Engineer: The target is a bacterial DUF4314 domain-containing protein.

Target sequence: MGIYIKKEELEALRAEYPPGCRVELVKMDDPYREMPPGLRGVVTGIDDSGSIHVDWQNGSSLAVIFGEDHAVKIGDGEVTVGELLRRYVSHRKEFHFMTPSGYVDLTAQDAEKILAGEMKPKGHPGNPEYAVEMEVQELLGFRCKEADVRDRRGCVSALVY

Starting binder sequence: GEKELEKIQKREKQEIRNLAKEFFGELAKMENNPESREKKREFLFKILVMIHDSELPDSFLRRYLSLQPEVNGMKDPKEMLKAFEELLQ

Predicted starting complex, target first:
């Protein structure tokens, strides 16, 4: 039994997640089916209890339950590496960015240190032994379309510019 | 079941193999310039997306994450294809 949704909240939810809207799963604990964070799907509707019905890419139709489960809208805009790190550093193990300055592969711990200004990132062309430091603000400023980010299997991956 | 999962995984690996043969065959006809290098990066990321979205195991994804930058650094498309075929064995 979920939390009751107020009329105002339901109206806002329906406005934000219309049918056809693309979403990405953040958290869903289901006793019968594994629903890994990072799954993507297309919203099919929102019922009167505030559950968001989704056709997930794994074939599931499990709804996002208001107050219990969590999913986010995949927008058509751009997102920066900085935004991706801040959004995911507490929930994902690894980050893999293909950047103009080389491949940047981070653990969550590295990402936390970089965000705190305690560590400079390194990029490499194809061999980690030849990694070269880059400025934090250079890494954080790279961008891509949000729809092109992959957030699955504990990893966040993107080709950024 | 398990038999159906294995069939899906074999099909997904074969699809990746076919795309790699086609792409690296075309890459071998191109000049090595900024445009062709960008197409290679885009292809390598396309394959990463396919693996993320696939039924292939997490160990396969980790092997690809290690392979991807190595292939990006290679100059010879024949060597790039060979690396992909070794991954897909």
């Amino acid at each position: 039994m979920g939390i009751y949704i107020k009329k105002e909240e339901l109206e806002a939810l329906r406005a934000e997640y219309p049918p056809g809207c693309r979403v990405e799963l953040v958290k869903m604990d289901d006793p019968y089916r594994e629903m890994p964070p990072g799954l993507r799907g297309v919203v099919t509707g929102i019922d009167d209890s505030g559950s968001i019905h989704v056709d997930w890419q794994n074939g599931s139709s499990l709804a996002v339950i208001f107050g219990e489960d969590h999913a986010v809208k995949i927008g058509d805009g751009e997102v920066t590496v900085g935004e991706l790190l801040r959004r995911y550093v507490s929930h994902r193990k690894e980050f893999h960015f293909m950047t103009p300055s080389g491949y940047v592969d981070l653990t969550a711990q590295d990402a936390e240190k970089i965000l705190a200004g305690e560590m400079k990132p390194k990029g490499h062309p194809g061999n980690p032994e030849y990694a070269v430091e880059m400025e934090v603000q250079e890494l954080l400023g790279f961008r891509c379309k949000e729809a092109d980010v992959r957030d699955r299997r504990g990893c966040v991956s993107a080709l950024v510019y | 079941g398990e038999k159906e999962l294995e069939k899906i995984q074999k099909r997904e690996k074969q699809e990746i193999r076919n795309l790699a043969k086609e792409f690296f065959g075309e890459l071998a006809k191109m000049e090595n310039n900024p445009e062709s290098r960008e197409k290679k990066r885009e292809f390598l990321f396309k394959i990463l997306v396919m693996i993320h979205d696939s039924e292939l195991p997490d160990s396969f994804l980790r092997r690809y994450l290690s392979l991807q930058p190595e292939v990006n650094g290679m100059k010879d498309p024949k060597e790039m294809l060979k690396a992909f075929e070794e991954l897909l064995q």

Analyst: All structures and binding changes here are computed predictions, not measurements.

Engineer: What happens to the binder with methionine in place of Phe45 and valine in place of Ile51?

Analyst: The modelled interface deteriorates sharply. In the parent sequence, Phe45 on helix 2 rests against the target's Met98, Ser157, Ala158 and Leu159, all strand residues, while the binder's Ile51 backbone hydrogen-bonds to target Arg153. The variant cannot be placed reliably. A flexible methionine may substitute poorly for a flat ring, though either swap could be responsible.

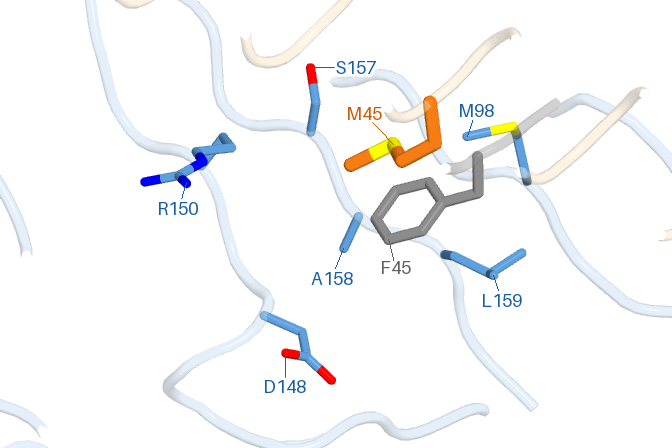
Methionine in place of Phe45, old side chain gray and new orange, with target residues including Met98 and Leu159 in blue. The close-ups each come from a single predicted structure, whose polar contacts are dashed; the discussion ignores those that don't recur across predictions.

Engineer: And isoleucine in place of both Phe45 and Asp58?

Analyst: That is a large predicted loss, with no dependable binding position. Besides removing the ring, it takes away the charge that lets Asp58, on the binder's helix 3, form a salt bridge with target Arg153.

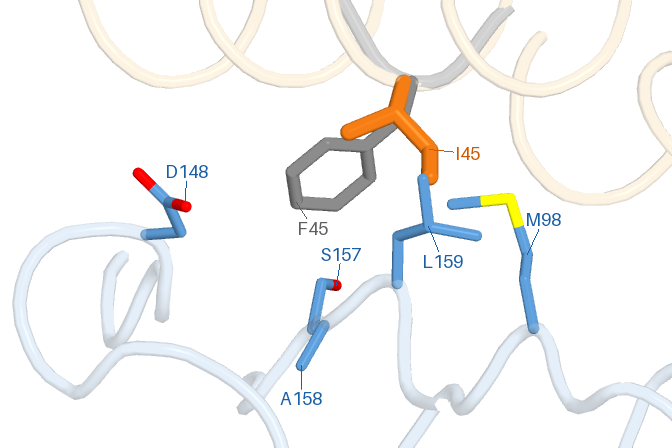
Isoleucine in place of Phe45, overlaid on the parent's pose beside target Met98 and Leu159.

Engineer: How about glutamine in place of Phe45, with alanine in place of Ser54?

Analyst: The modelled interface deteriorates badly, and its geometry becomes uncertain. The binder's loop residue Ser54 bonds to target Arg153 through its backbone, which alanine could also do. Suspicion therefore leans toward the polar glutamine, which replaces a ring among largely hydrophobic neighbours.

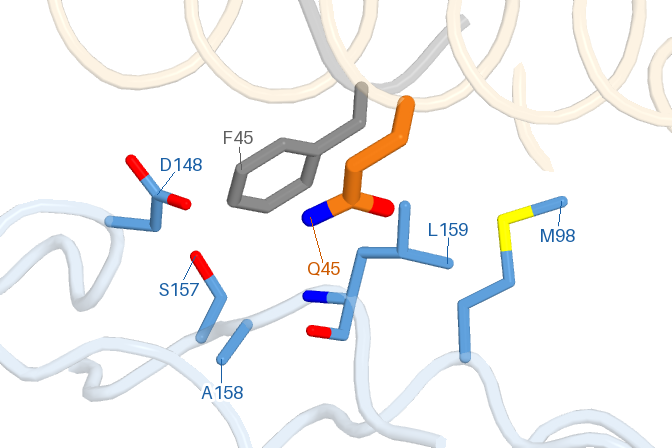
Glutamine in place of Phe45, with target Met98, Ala158 and Leu159.

Engineer: What about arginine in place of His52 and methionine in place of Leu65?

Analyst: A large predicted loss follows. His52, on the binder's helix 2, lies against target Arg150 and Arg152 and hydrogen-bonds to Ser157; Leu65, on helix 3, touches target His96. The variant has no trustworthy placement, but adding a positive charge among those arginines plausibly causes repulsion.

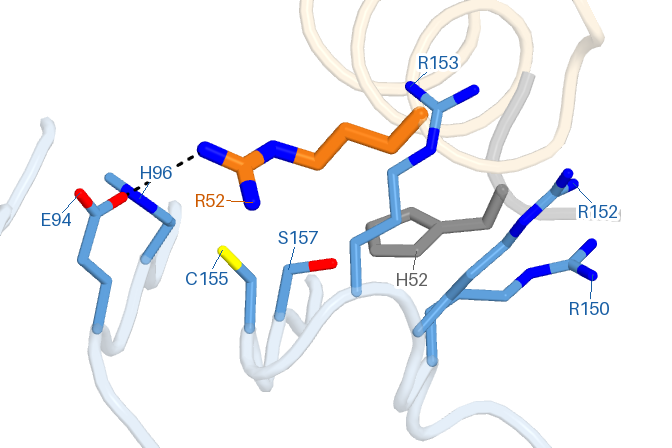
Arginine in place of His52, with target Arg150, Arg152, Arg153 and Ser157.

Engineer: Suppose there is phenylalanine in place of Gln68 and asparagine in place of Glu70.

Analyst: The modelled interface is about level, so the parent sequence stays. On helix 3, phenylalanine meets target Met98 and Tyr103 just as glutamine does. Asn70 touches target Pro128, whereas glutamate only grazes Gly126. Elsewhere, the binder's Arg41 and Leu48 gain contacts while Leu61, Pro69 and Asn72 lose some, perhaps cancelling out.

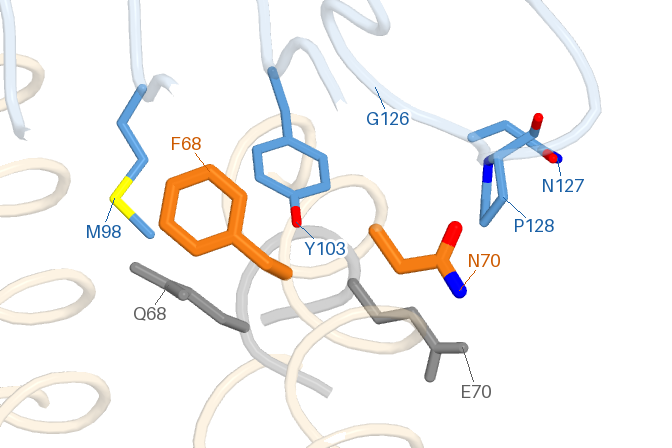
Phenylalanine in place of Gln68 and asparagine in place of Glu70, with target Met98, Tyr103 and Pro128.

Engineer: What does valine in place of Phe45 do, alongside glutamine in place of Asp53?

Analyst: The predicted loss is large, and no clear pose emerges. Valine is probably too short to cover the ring's patch, and neutral glutamine cannot reproduce the salt bridges from Asp53, at the end of helix 2, to target Arg150 and Arg152.

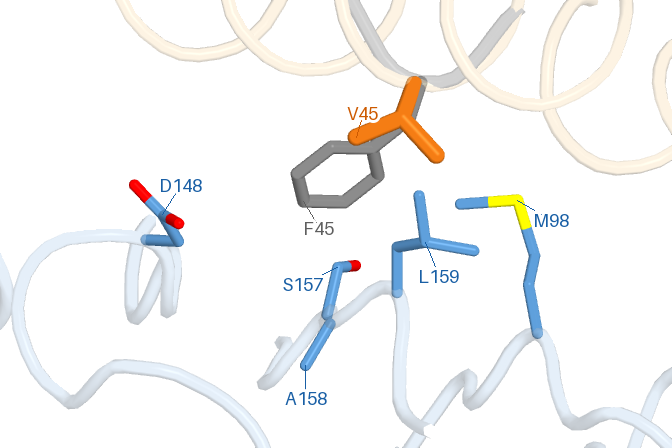
Valine in place of Phe45, overlaid on the parent's pose near target Met98, Ser157 and Leu159.

Engineer: And valine in place of Phe45 with tyrosine in place of Leu56?

Analyst: Again the modelled interface deteriorates steeply, leaving the placement unresolved. Leu56, in the binder's loop, offers target Arg153 a backbone hydrogen bond. Tyrosine might disturb that loop, but the missing Phe45 ring is what both valine variants share.

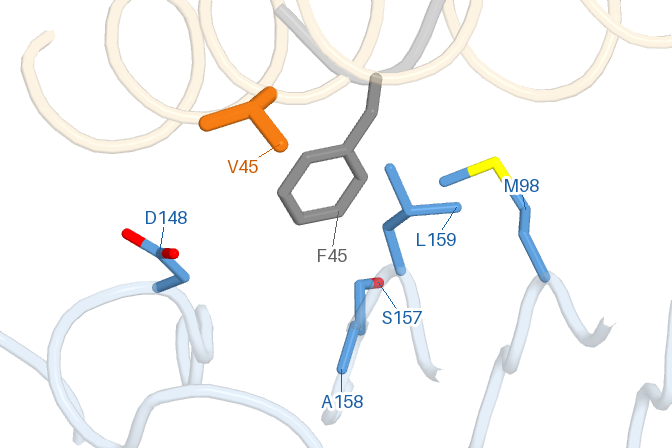
Valine in place of Phe45, superimposed on the parent's pose with target Met98, Ala158 and Leu159.

Engineer: How about lysine in place of Arg37 and glutamine in place of His52?

Analyst: The modelled interface improves greatly, and this variant becomes the parent sequence. Gln52 keeps histidine's hydrogen bonds to target Ser157 and Arg153 and adds one to Arg150, so a flexible, neutral amide seems to suit this polar spot. The binder's Arg41 also gains contact with target Leu159, while helix 3 sheds some packing. Position 37, on helix 2, has no lasting target contact either way, making glutamine the likelier contributor, although it is not isolated.

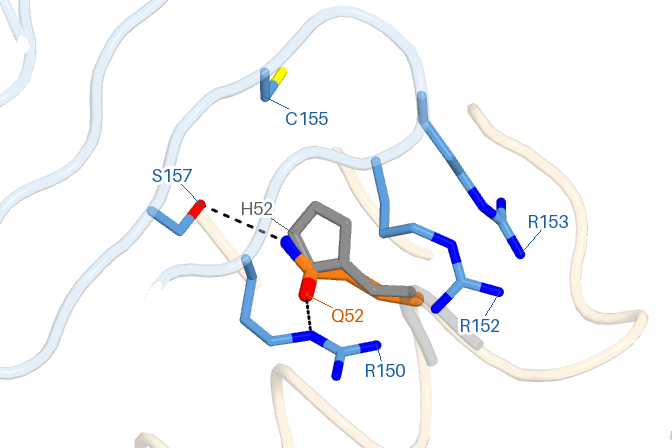
Glutamine in place of His52, with target Arg150, Arg153 and Ser157.

Engineer: What follows from asparagine in place of Arg41 and glycine in place of Phe45?

Analyst: A heavy predicted loss, without a credible pose. From helix 2, the parent's Arg41 hydrogen-bonds to the target backbone at Met98, Thr99 and Val160. Asparagine probably cannot reach that far, while glycine removes the ring's packing and may loosen the helix.

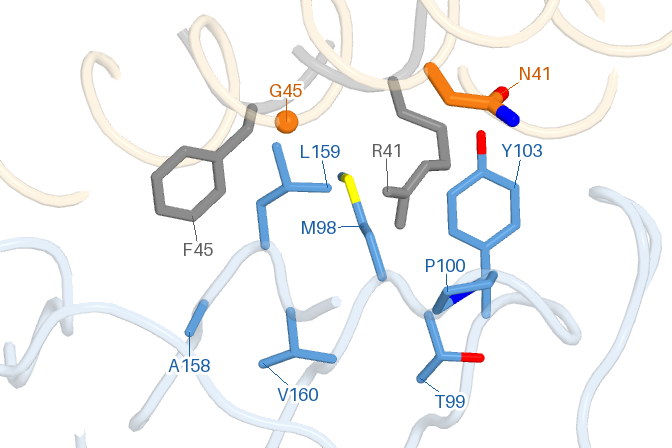
Asparagine in place of Arg41 and glycine in place of Phe45, with target Met98, Thr99, Leu159 and Val160.

Engineer: What about arginine in place of Phe45 and proline in place of Asp58?

Analyst: The modelled interface deteriorates severely, and the binder sits differently. Its Arg45 pairs with the target's Asp48 instead of covering the Met98 patch. Its Pro58 touches target Met1 and Glu68, replacing the salt bridge to Arg153. These new contacts apparently cannot compensate for the original arrangement.

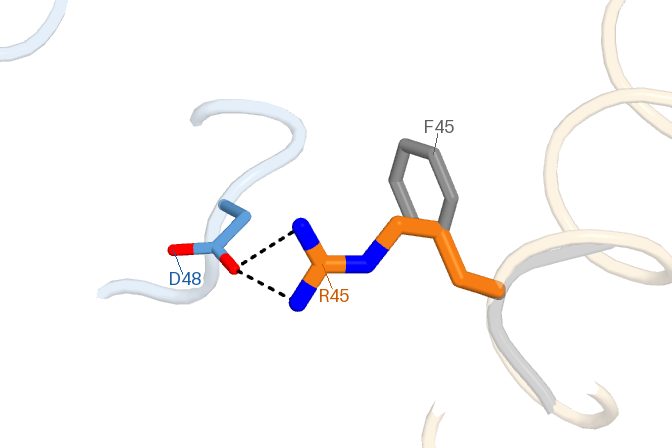
Arginine in place of Phe45 beside target Asp48, with the parent overlaid on the variant's pose.

Engineer: And phenylalanine in place of Arg41, plus tyrosine in place of Gln68?

Analyst: That gives a large predicted loss and no reliable docking. Phenylalanine's side chain cannot donate arginine's hydrogen bonds to the target backbone. The binder's Gln68 leans on target Tyr103, and that position accepts a ring in an earlier variant, so removing Arg41 looks more suspect.

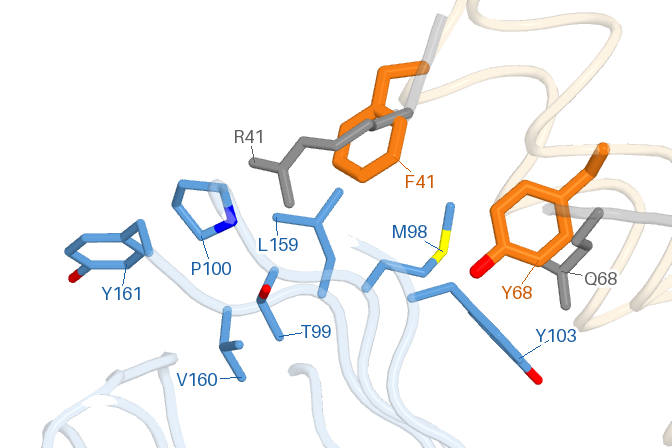
Phenylalanine in place of Arg41 and tyrosine in place of Gln68, with target Met98, Tyr103 and Val160.

Engineer: How does the binder fare with leucine in place of Glu42 and aspartate in place of Gln52?

Analyst: There is little predicted change, and neither swap is kept. Leu42, on helix 2, touches target Leu159 as glutamate does. Asp52 forms a salt bridge with target Arg150 but gives up the hydrogen bonds to Ser157 and Arg153, which may be an even trade.

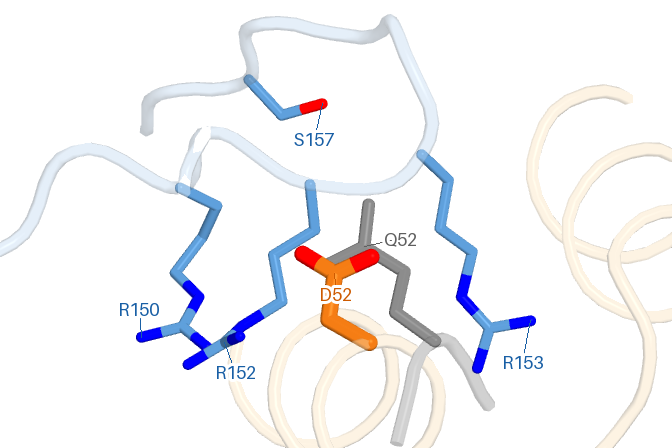
Aspartate in place of Gln52, with target Arg150, Arg152 and Ser157.

Engineer: What about histidine in place of Leu48 and lysine in place of Glu70?

Analyst: It is a predicted gain, and both swaps enter the parent sequence. Leu48, on helix 2, touches target Met98; histidine retains that, reaches His96 and hydrogen-bonds to Ser157, suggesting that a polar ring suits the edge of the hydrophobic patch. Lys70 meets target Pro128. The binder's Glu38 and Glu42 also gain salt bridges to target Lys145, although some contacts with Arg150 disappear. The credit cannot be divided between the swaps.

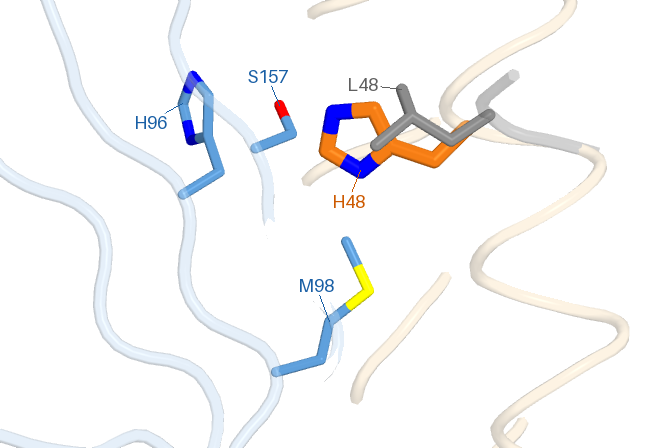
Histidine in place of Leu48, with target His96, Met98 and Ser157.

Engineer: Then what of aspartate in place of His48 and serine in place of Gln52?

Analyst: The modelled interface deteriorates drastically, with no convincing placement. Both parent residues hydrogen-bond to target Ser157, and between them they cover its neighbours His96, Met98 and Cys155. The smaller replacements may fall short, and aspartate would bring a charge beside hydrophobic surface.

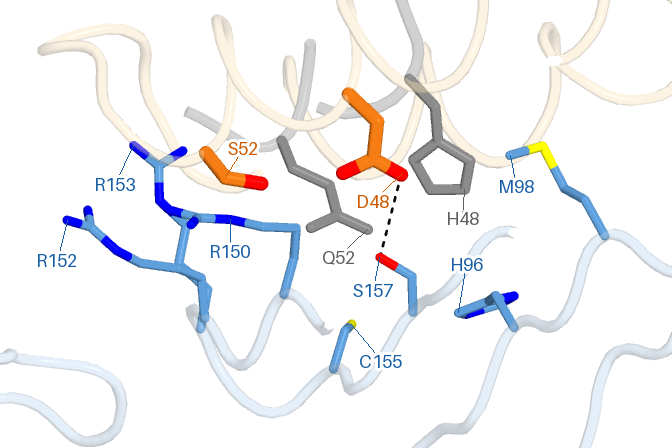
Aspartate in place of His48 and serine in place of Gln52, with target His96, Cys155 and Ser157.

Engineer: And phenylalanine in place of Leu61, with glutamate in place of Arg63?

Analyst: The modelled interface improves, so the parent sequence takes both helix 3 swaps. Leu61 only brushes target Arg153, whereas the larger ring settles against Arg153 and Cys155, plausibly filling spare room. Position 63 makes no persistent target contact before or after, though its charge reversal could matter indirectly.

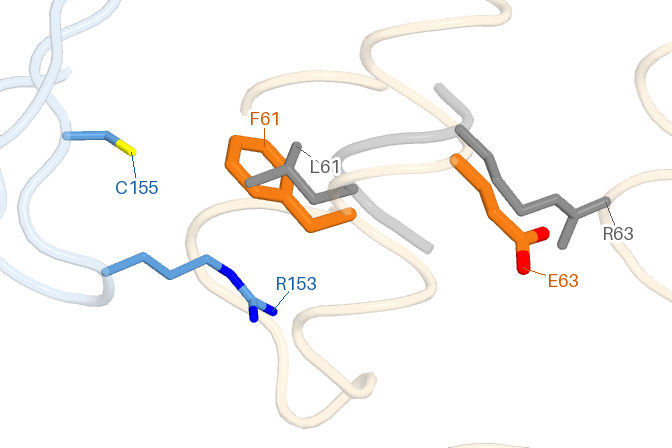
Phenylalanine in place of Leu61 and glutamate in place of Arg63, with target Arg153 and Cys155.

Engineer: What happens with glutamate in place of Ile51 and glutamine in place of Asp53?

Analyst: The result is a large predicted loss. Binder position 51 loses its backbone hydrogen bond to target Arg153. Gln53 turns a like-charge encounter with target Asp148 into a hydrogen bond and also bonds to Arg152, but forfeits the Arg150 salt bridge. The binder's His48 and Gln52 lose contacts too, suggesting that this end of helix 2 seats less well.

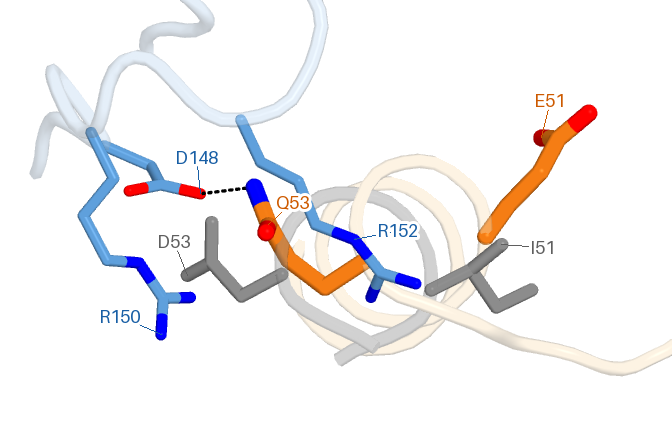
Glutamate in place of Ile51 and glutamine in place of Asp53, with target Asp148, Arg150 and Arg152.

Engineer: How about serine in place of Arg41 and methionine in place of Phe45?

Analyst: The modelled interface deteriorates greatly, and the binder's position is uncertain. Serine is probably too short for arginine's bonds to the target's Met98 and Val160 backbone, and methionine lacks the ring's broad face. The gains elsewhere do not rescue this pair.

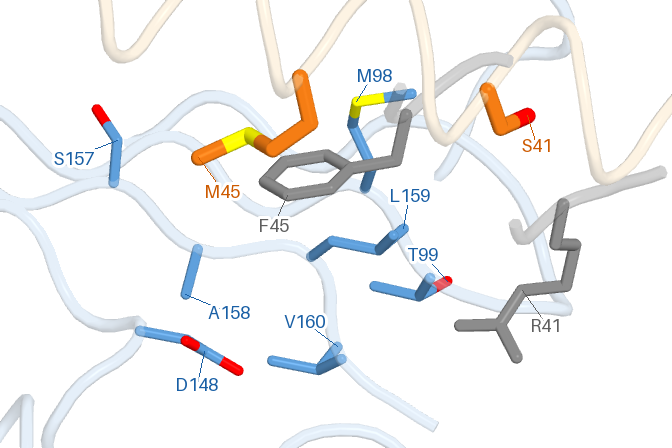
Serine in place of Arg41 and methionine in place of Phe45, with target Met98, Leu159 and Val160.

Engineer: And methionine in place of Arg41 with isoleucine in place of Phe61?

Analyst: That is a predicted loss, though a less severe one. Met41 lies against target Met98 and Leu159 without arginine's hydrogen bonds, and Ile61 keeps target Arg153 but misses Cys155. The binder's His48 and Gln52 also lose contacts. Methionine's length may preserve part of arginine's packing role, but either swap could account for the decline.

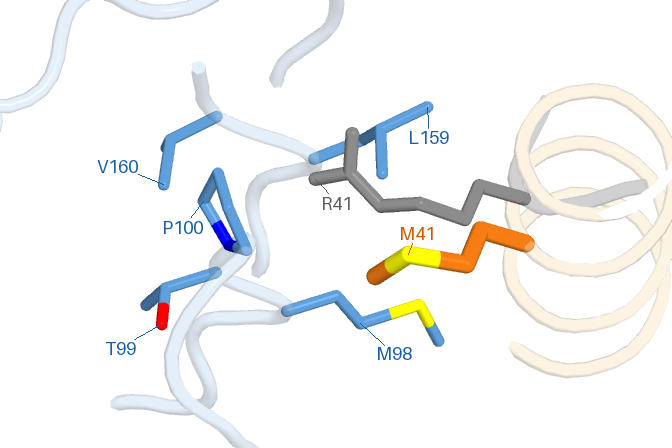
Methionine in place of Arg41, with target Met98, Leu159 and Val160.

Engineer: Which design comes out best overall?

Analyst: The one carrying Lys37, His48, Gln52, Phe61, Glu63 and Lys70. It shows a large predicted gain over the start, with a confidently modelled interface.

Its sequence: GEKELEKIQKREKQEIRNLAKEFFGELAKMENNPESKEKKREFLFKIHVMIQDSELPDSFFREYLSLQPKVNGMKDPKEMLKAFEELLQ

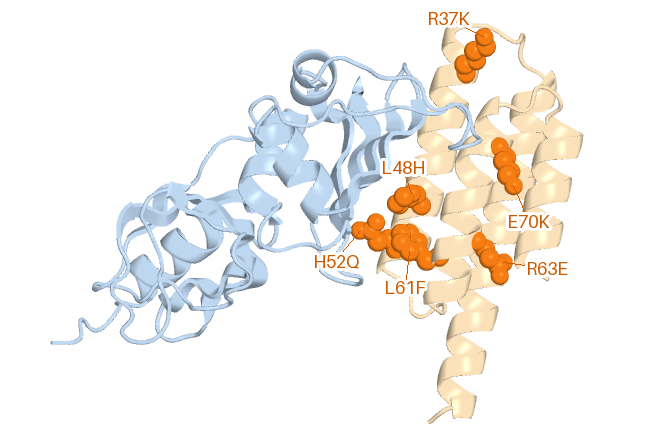
The whole final complex, target pale blue and binder pale orange, with side chains that differ from the start as orange spheres.

Engineer: So what does this target want from a binder?

Analyst: The swaps all come in pairs, so individual preferences are inferences. On helix 2, the predictions favor phenylalanine at 45 over the target's Met98 and Leu159, arginine at 41 to reach the target backbone, and histidine at 48 to combine packing with a bond to target Ser157. At 52 they favor glutamine, with aspartate apparently tolerated.

On helix 3, they favor an aromatic ring at 61 against target Arg153 and Cys155, while binder positions 68 and 70 seem more permissive. Target Arg153 also takes backbone hydrogen bonds from binder residues 51, 52, 54 and 56, so that stretch's shape looks worth preserving, along with Ile51. Acidic binder residues meet the target's positive charges: Asp53 with Arg150, Asp58 with Arg153, and Glu38 and Glu42 with Lys145.

The predictions argue against replacing Phe45 or Arg41, putting arginine at 52, shortening 48 and 52 together, or giving up the acids at 53 and 58.